# An antibody Fv against an acyl carrier protein

The target, an acyl carrier protein from Alphaproteobacteria: MDDEQFEKLVKVIRRTFAQPQLEISRHTTAADVPGWDSLSNLFLIMEIEASFGVSLSADELAQLPDMGALGDFIGSREPQ

The starting Fv: VH: EVQLVQSGAEVKKPGESLRISCKGSGYLFLGLWVEWVRQMPGKGLEWMGDIKIYREATTYSPSFQGHVTISADKSISTAYLQWSSLKASDTAMYYCARTSPRMFQTIAYWGQGTLVTVSS VL: DIVMTQTPLSLPVTPGEPASISCKSSQSLYDKAFKKNFLTWYLQKPGQSPQLLIYWASNRFSGVPDRFSGSGSGTDFTLKISRVEAEDVGVYYCQNGNEYPYTFGQGTKLEIK

Computed backbone of the complex, before any changes:
Amino acid sequence: MDDEQFEKLVKVIRRTFAQPQLEISRHTTAADVPGWDSLSNLFLIMEIEASFGVSLSADELAQLPDMGALGDFIGSREPQ
Amino acid sequence: EVQLVQSGAEVKKPGESLRISCKGSGYLFLGLWVEWVRQMPGKGLEWMGDIKIYREATTYSPSFQGHVTISADKSISTAYLQWSSLKASDTAMYYCARTSPRMFQTIAYWGQGTLVTVSS
Amino acid sequence: DIVMTQTPLSLPVTPGEPASISCKSSQSLYDKAFKKNFLTWYLQKPGQSPQLLIYWASNRFSGVPDRFSGSGSGTDFTLKISRVEAEDVGVYYCQNGNEYPYTFGQGTKLEIK
Repeated sequence: MDDEQFEKLVKVIRRTFAQPQLEISRHTTAADVPGWDSLSNLFLIMEIEASFGVSLSADELAQLPDMGALGDFIGSREPQ
Repeated sequence: EVQLVQSGAEVKKPGESLRISCKGSGYLFLGLWVEWVRQMPGKGLEWMGDIKIYREATTYSPSFQGHVTISADKSISTAYLQWSSLKASDTAMYYCARTSPRMFQTIAYWGQGTLVTVSS
Repeated sequence: DIVMTQTPLSLPVTPGEPASISCKSSQSLYDKAFKKNFLTWYLQKPGQSPQLLIYWASNRFSGVPDRFSGSGSGTDFTLKISRVEAEDVGVYYCQNGNEYPYTFGQGTKLEIK
């Protein structure tokens, strides 16, 4: 996932968790994001699917260690 | 499809307090942003602020900061707009509205409005 | 704050004729990451709540007739109605969705003359 697409993911995460100033890098983990729990995880999946036009299951998201891995996963599934 | 139902019209006097409500349905509503919009009689739309109910995170327009309180009760999927002391100039129609995941940062669906009349 | 300026403020139109409404923002509404302009158009018919017409500057909302079209980018946006019908009367608003506060334009009142 290139830097412009990653910035899109960052904006989706900030909006989903209501953290407009949160610093997010490719190394950021779920634990680094305040308010990430099982229900907000579902909200993030919905926003990612809608914003990127991809499918993402809760089990798939749980196996991704950081936002960089999430970005690469989205990029591998995004239609071009 | 989430429908928004607002509380009924209010007739109040200056200095009285008021809380009006905006109720959605379903747990997915908690993940959306709820926006409050004022329309004074014969005037245009004014964005007041919003809330993400699950996070209870609020943002206010500078014009409304300190003049109203936006809050929520996530256990009943409800957002609130509240005044501690109403003024005659608060007489207006108040809309709640909500976003949609499919239309990033877009107000998509509007409630029916709550008319607030403040007169002495 | 982003200032949204609509012109004209009043728009009398003969049925069957086209109409055009301008909305200008004081800052760009284009987002490079999303590759979208976060500009929204609404119609408020007499006595009704506002209803969504166009989102992301040019996307018609579900159920909106194709005689409505949105265009523009950056700071200059236009809503066009190719053939005005009697049901199109009301006040049209543009709104900034790019950054807080999400300000509205002043409104354009479309009337049948």

The site was mostly helical. It included a charged stretch from Glu4 to Arg15, a hydrophobic patch of Leu39, Leu42, Phe43 and Met46, and the loop residues Ala18, Gly35 and Asp37. Binder residues are marked HC (heavy chain) or LC (light chain) and numbered sequentially along each; unmarked residues are the target's.

All structures and binding outcomes here were computed, not measured. Each round tested one swap in the parent sequence, the best design up to that point.

## Round 1: HC Arg102Glu

HC Arg102, in CDR-H3, only grazed Ala50. Taken on its own, the swap to glutamate appeared to favor predicted binding, and it entered the parent sequence. Glutamate also just grazed Ala50, while HC Leu28 gained packing against Phe43. The benefit may have been indirect.

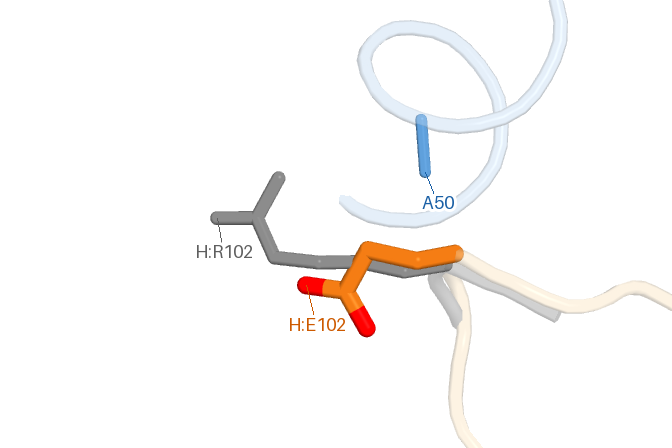
HC Arg102Glu beside Ala50, with the old side chain gray, the new one orange and target residues blue. The close-ups each come from a single predicted structure, whose polar contacts are dashed; the description keeps to bonds found in a majority of the models.

## Round 2: LC Asp31Glu

LC Asp31, in CDR-L1, lay against Lys11 and formed a salt bridge with it. With glutamate there, predicted affinity fell sharply. The bridge survived, but LC Tyr102 lost its hydrogen bond to Arg15. The extra methylene may have shifted the interface.

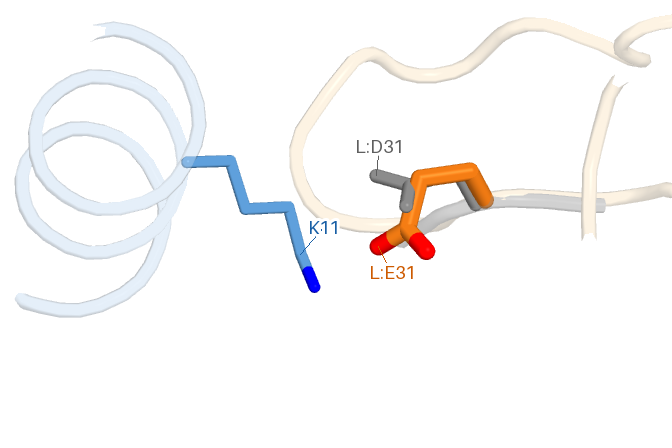
LC Asp31Glu with Lys11.

## Round 3: HC Pro101Gly

HC Pro101, in CDR-H3, rested on Met46. The glycine variant was predicted to bind far more weakly than the parent sequence. Glycine merely brushed Glu47 and Ala50, and HC Leu28 left Phe43. Proline probably supplied both nonpolar surface and loop stiffness.

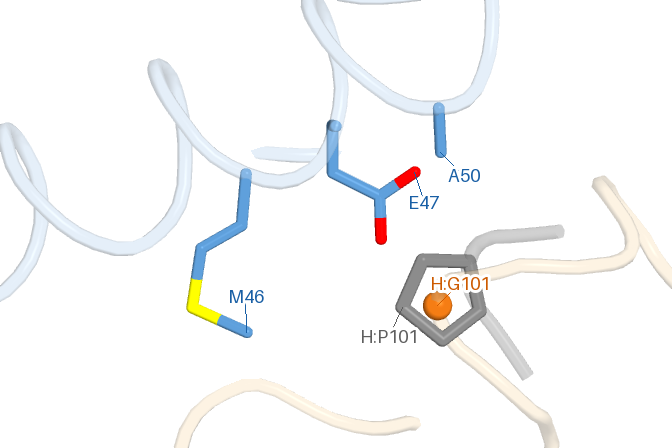
HC Pro101Gly with Met46, Glu47 and Ala50.

## Round 4: HC Tyr54Leu

HC Tyr54, in CDR-H2, hydrogen-bonded to Asp37 and packed against Asp37, Leu39 and Phe43. The leucine variant's predicted binding was judged much worse. Leucine touched Leu39, Ser40 and Phe43 but lost Asp37, suggesting that hydrophobic contact could not replace a ring tipped with a hydroxyl.

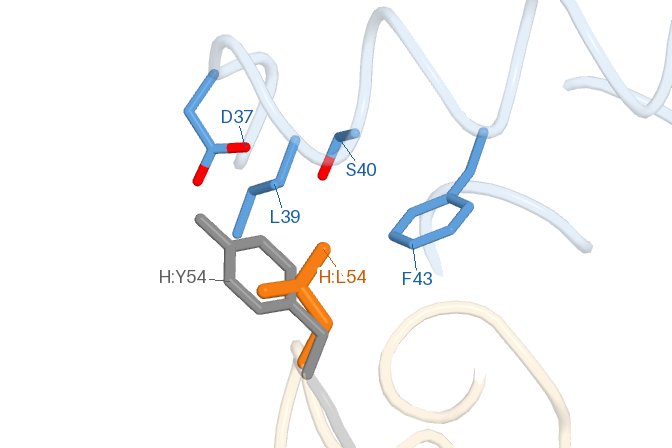
HC Tyr54Leu with Asp37, Leu39, Ser40 and Phe43.

## Round 5: LC Ala33Asp

LC Ala33, in CDR-L1, nestled against Glu7, Lys8 and Lys11. By itself, aspartate appeared to disfavor predicted binding strongly. It kept those neighbors and added a salt bridge to Lys11. The cost of stripping water from a polar group, here close to Glu7, may have outweighed that gain.

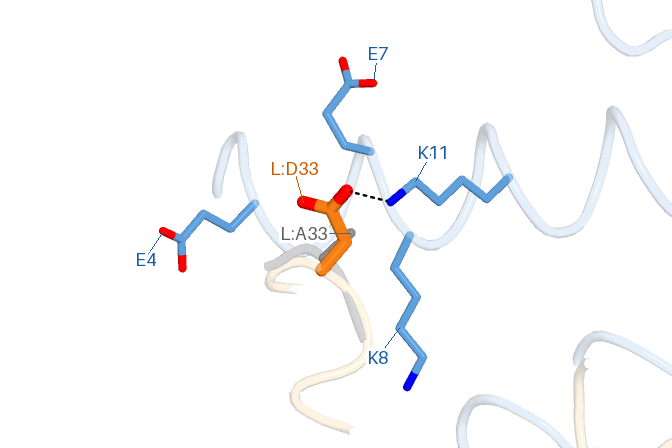
LC Ala33Asp with Glu4, Glu7, Lys8 and Lys11.

## Round 6: LC Asp31Gln

The Lys11 salt-bridge partner, LC Asp31, was next replaced by glutamine, and modelled affinity dropped steeply. The neutral amide scarcely reached Lys11, although LC Lys32 gained contact with Glu4. Together with round 2, this suggested a need for both negative charge and a short side chain.

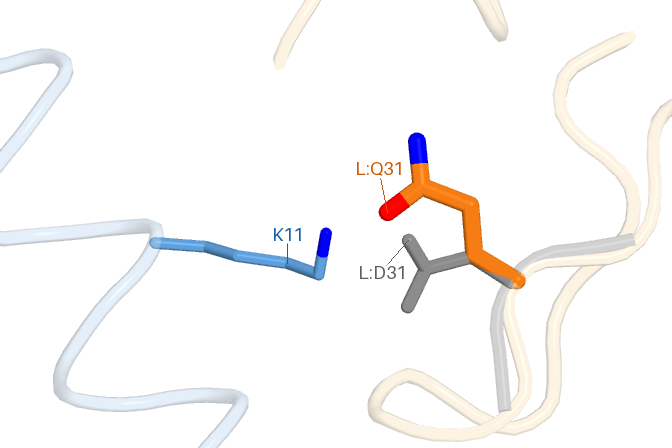
LC Asp31Gln with Lys11.

## Round 7: LC Tyr102His

LC Tyr102, in CDR-L3, hydrogen-bonded to Arg15. With histidine, the binder was expected to bind more weakly than the parent sequence. The new ring made no lasting target contact, probably because it was too short to reach the arginine.

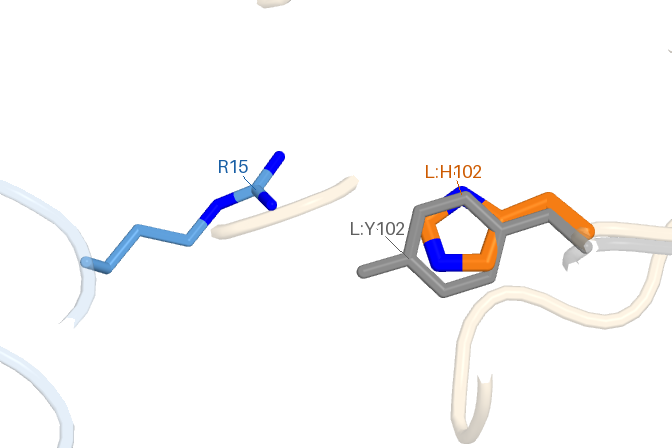
LC Tyr102His with Arg15.

## Round 8: HC Gly31Pro

HC Gly31, in CDR-H1, lightly touched Phe43. Predicted binding of the proline variant was rated far worse. Its placement was too uncertain for contacts to be read. Proline restricts the backbone and may have excluded a loop shape that glycine allowed.

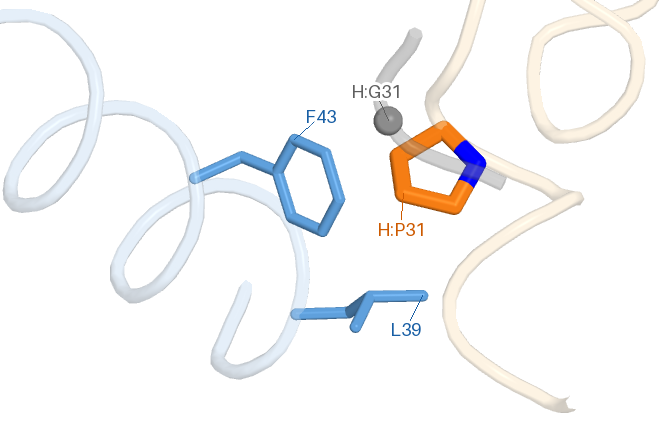
HC Gly31Pro with Leu39 and Phe43.

## Round 9: LC Ala33Ser

LC Ala33, lying against Glu7, Lys8 and Lys11, was changed to serine. This swap appeared to disfavor modelled binding. Serine hydrogen-bonded to Lys11, and HC Glu35 gained a salt bridge to Arg15, but LC Tyr100 and LC Tyr102 both released that arginine. As with aspartate, a new polar bond seemed a poor trade for alanine's compact fit.

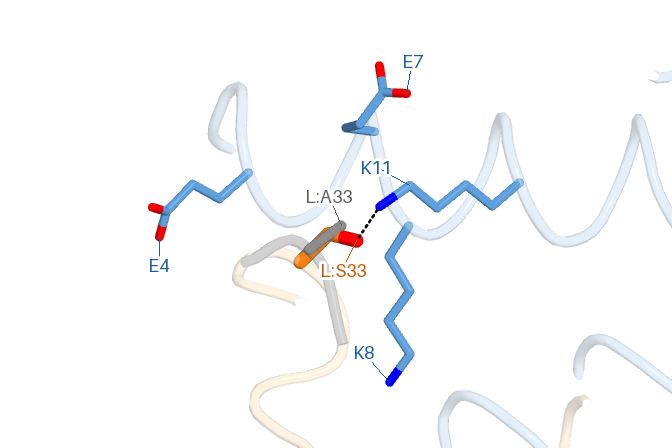
LC Ala33Ser with Glu4, Glu7, Lys8 and Lys11.

## Round 10: HC Gln105Leu

HC Gln105, in CDR-H3, lay alongside Arg15. Once it became leucine, computed affinity fell. Leucine still touched Arg15, but the hydrogen bonds from LC Tyr100 and LC Tyr102 disappeared. The branched, nonpolar side chain may have disturbed the arginine's position.

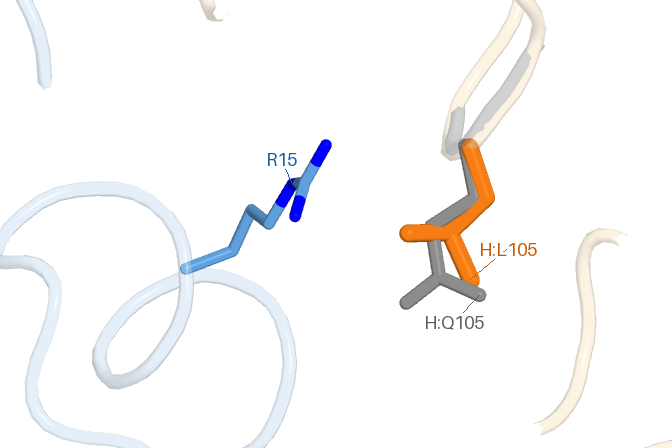
HC Gln105Leu with Arg15.

## Round 11: HC Tyr54Ala

HC Tyr54, which spanned Asp37, Leu39 and Phe43, was cut back to alanine. This binder was predicted to bind much more weakly than the parent sequence. Only a faint contact with Leu39 remained. Like leucine, alanine offered neither ring nor hydroxyl, the likely reason in both cases.

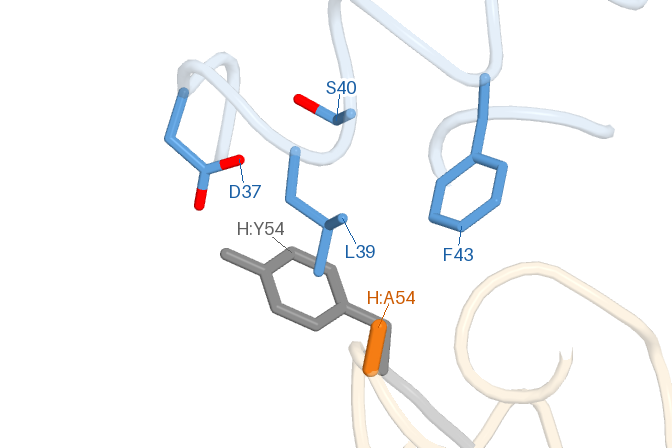
HC Tyr54Ala with Asp37, Leu39, Ser40 and Phe43.

## Round 12: HC Gly31Arg

HC Gly31, at the edge of Phe43, was replaced by arginine. The variant's predicted binding was judged worse. Arginine packed against Phe43 and Met46 and formed a salt bridge with Glu47. However, HC Leu28 lost Phe43, HC Pro101 lost Met46, and HC Lys52 lost its bond to the Thr16 backbone. The large side chain apparently displaced existing contacts.

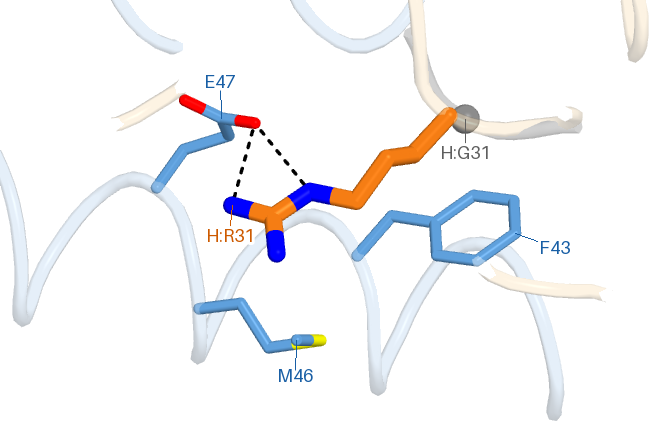
HC Gly31Arg with Phe43, Met46 and Glu47.

## Round 13: HC Leu30Met

HC Leu30, in CDR-H1, made marginal contact with Phe43. Taken alone, methionine appeared to weaken predicted binding. It only skimmed Leu39 and Phe43, and these contacts did not explain the decline.

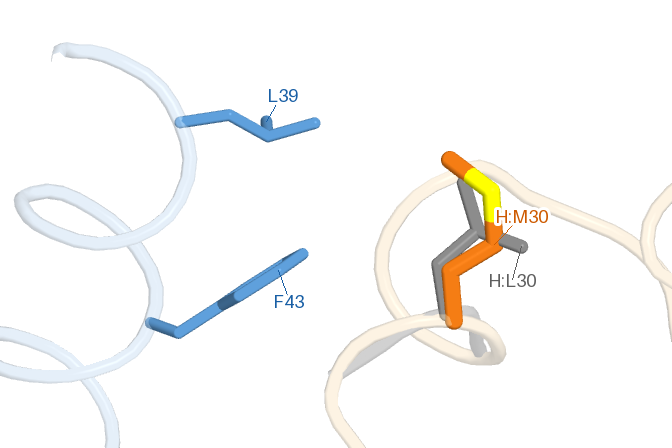
HC Leu30Met with Leu39 and Phe43.

## Round 14: LC Lys35Phe

LC Lys35, in CDR-L1, formed a salt bridge with Glu4. With phenylalanine in its place, expected affinity decreased. The ring lay against Glu4, and HC Phe104 gained contact with Lys11, but neither seemed to compensate for the lost charge pair.

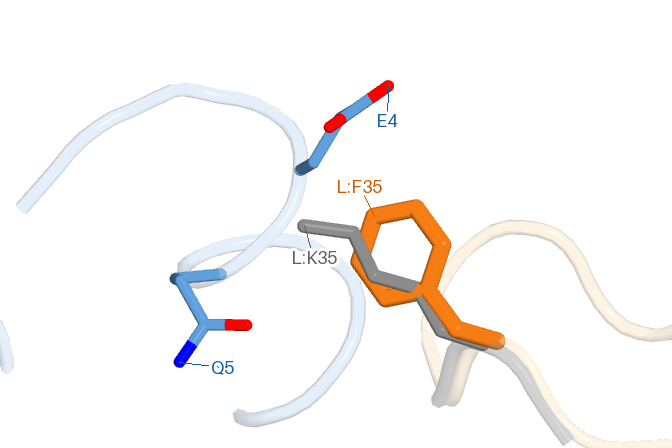
LC Lys35Phe with Glu4 and Gln5.

## Round 15: LC Phe34Tyr

LC Phe34, in CDR-L1, packed against Lys8 and Lys11. The tyrosine variant was predicted to bind far more weakly than the parent sequence. It kept both contacts and hydrogen-bonded to Ser51, but HC Phe104 lost Val12 and LC Tyr100 lost Arg15. Accommodating the hydroxyl may have pushed neighboring loops out of place.

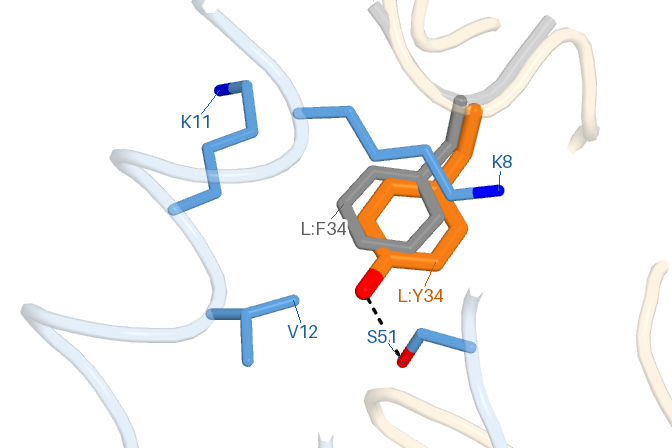
LC Phe34Tyr with Lys8, Lys11, Val12 and Ser51.

## Round 16: HC Arg55Phe

HC Arg55, in CDR-H2, hydrogen-bonded to the Phe17 backbone and touched Phe17 and Ala18. The phenylalanine variant's predicted binding was judged better, and it became the parent sequence. The ring gave up that bond and packed against Phe17 and Gly35, while HC Lys52 gained a hydrogen bond to the Arg15 backbone. A flat, nonpolar group probably suited this uncharged spot better than a flexible cation.

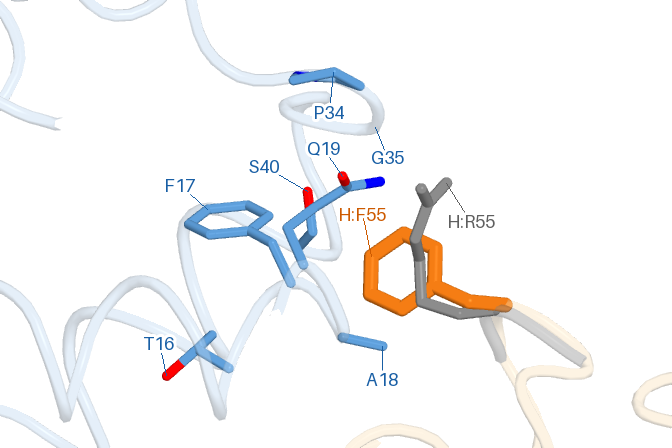
HC Arg55Phe with nearby target residues, including Phe17, Ala18 and Gly35.

## Round 17: LC Tyr100Ile

LC Tyr100, in CDR-L3, hydrogen-bonded to Arg15. On its own, isoleucine appeared roughly neutral for predicted binding, and the parent sequence was retained. Isoleucine made no persistent target contact, while HC Phe104 gained packing against Lys11. The lost bond may have been dispensable, or offset by that packing.

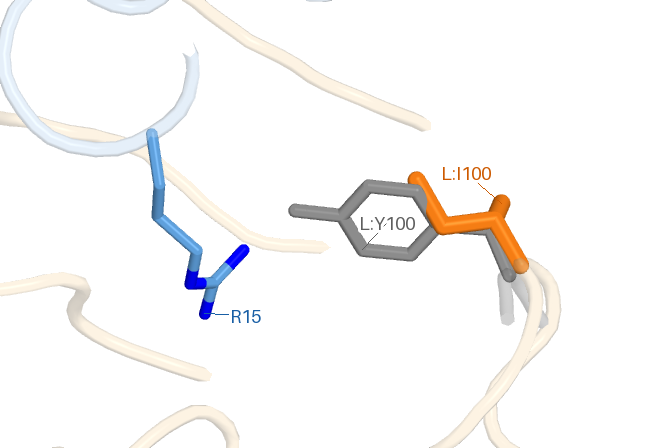
LC Tyr100Ile with Arg15.

## The resulting design

The best design carried HC Arg102Glu and HC Arg55Phe. It was predicted to bind far better than the starting Fv, with a confidently modelled interface.

Its sequence: VH: EVQLVQSGAEVKKPGESLRISCKGSGYLFLGLWVEWVRQMPGKGLEWMGDIKIYFEATTYSPSFQGHVTISADKSISTAYLQWSSLKASDTAMYYCARTSPEMFQTIAYWGQGTLVTVSS VL: DIVMTQTPLSLPVTPGEPASISCKSSQSLYDKAFKKNFLTWYLQKPGQSPQLLIYWASNRFSGVPDRFSGSGSGTDFTLKISRVEAEDVGVYYCQNGNEYPYTFGQGTKLEIK

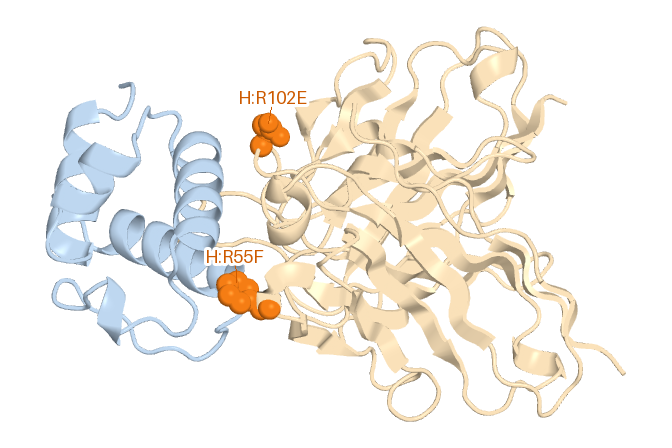
The final complex, with the target pale blue, the binder pale orange and the changed side chains as orange spheres.

## What the target wants from a binder

Along the target's charged stretch, the predictions favored a short acid at LC 31 for Lys11, a small nonpolar residue at LC 33, a hydroxyl-free aromatic ring at LC 34 and a cation at LC 35 for Glu4. Around Arg15 they favored tyrosine at LC 102 and glutamine at HC 105, whereas LC 100 tolerated isoleucine. HC Trp33, HC Lys52 and HC Phe104 also contacted Arg15 but were never varied.

At the hydrophobic patch and nearby loops, they favored tyrosine at HC 54 to span Asp37 and Phe43, phenylalanine at HC 55 against Phe17, proline at HC 101 on Met46, and glycine at HC 31. Leucine was preferred to methionine at HC 30, and glutamate to arginine at HC 102.

The predictions argued against trimming well-packed side chains and against adding bulk or polarity at snug positions. A new salt bridge or hydrogen bond was no assurance of better modelled binding, particularly when established contacts were lost in exchange.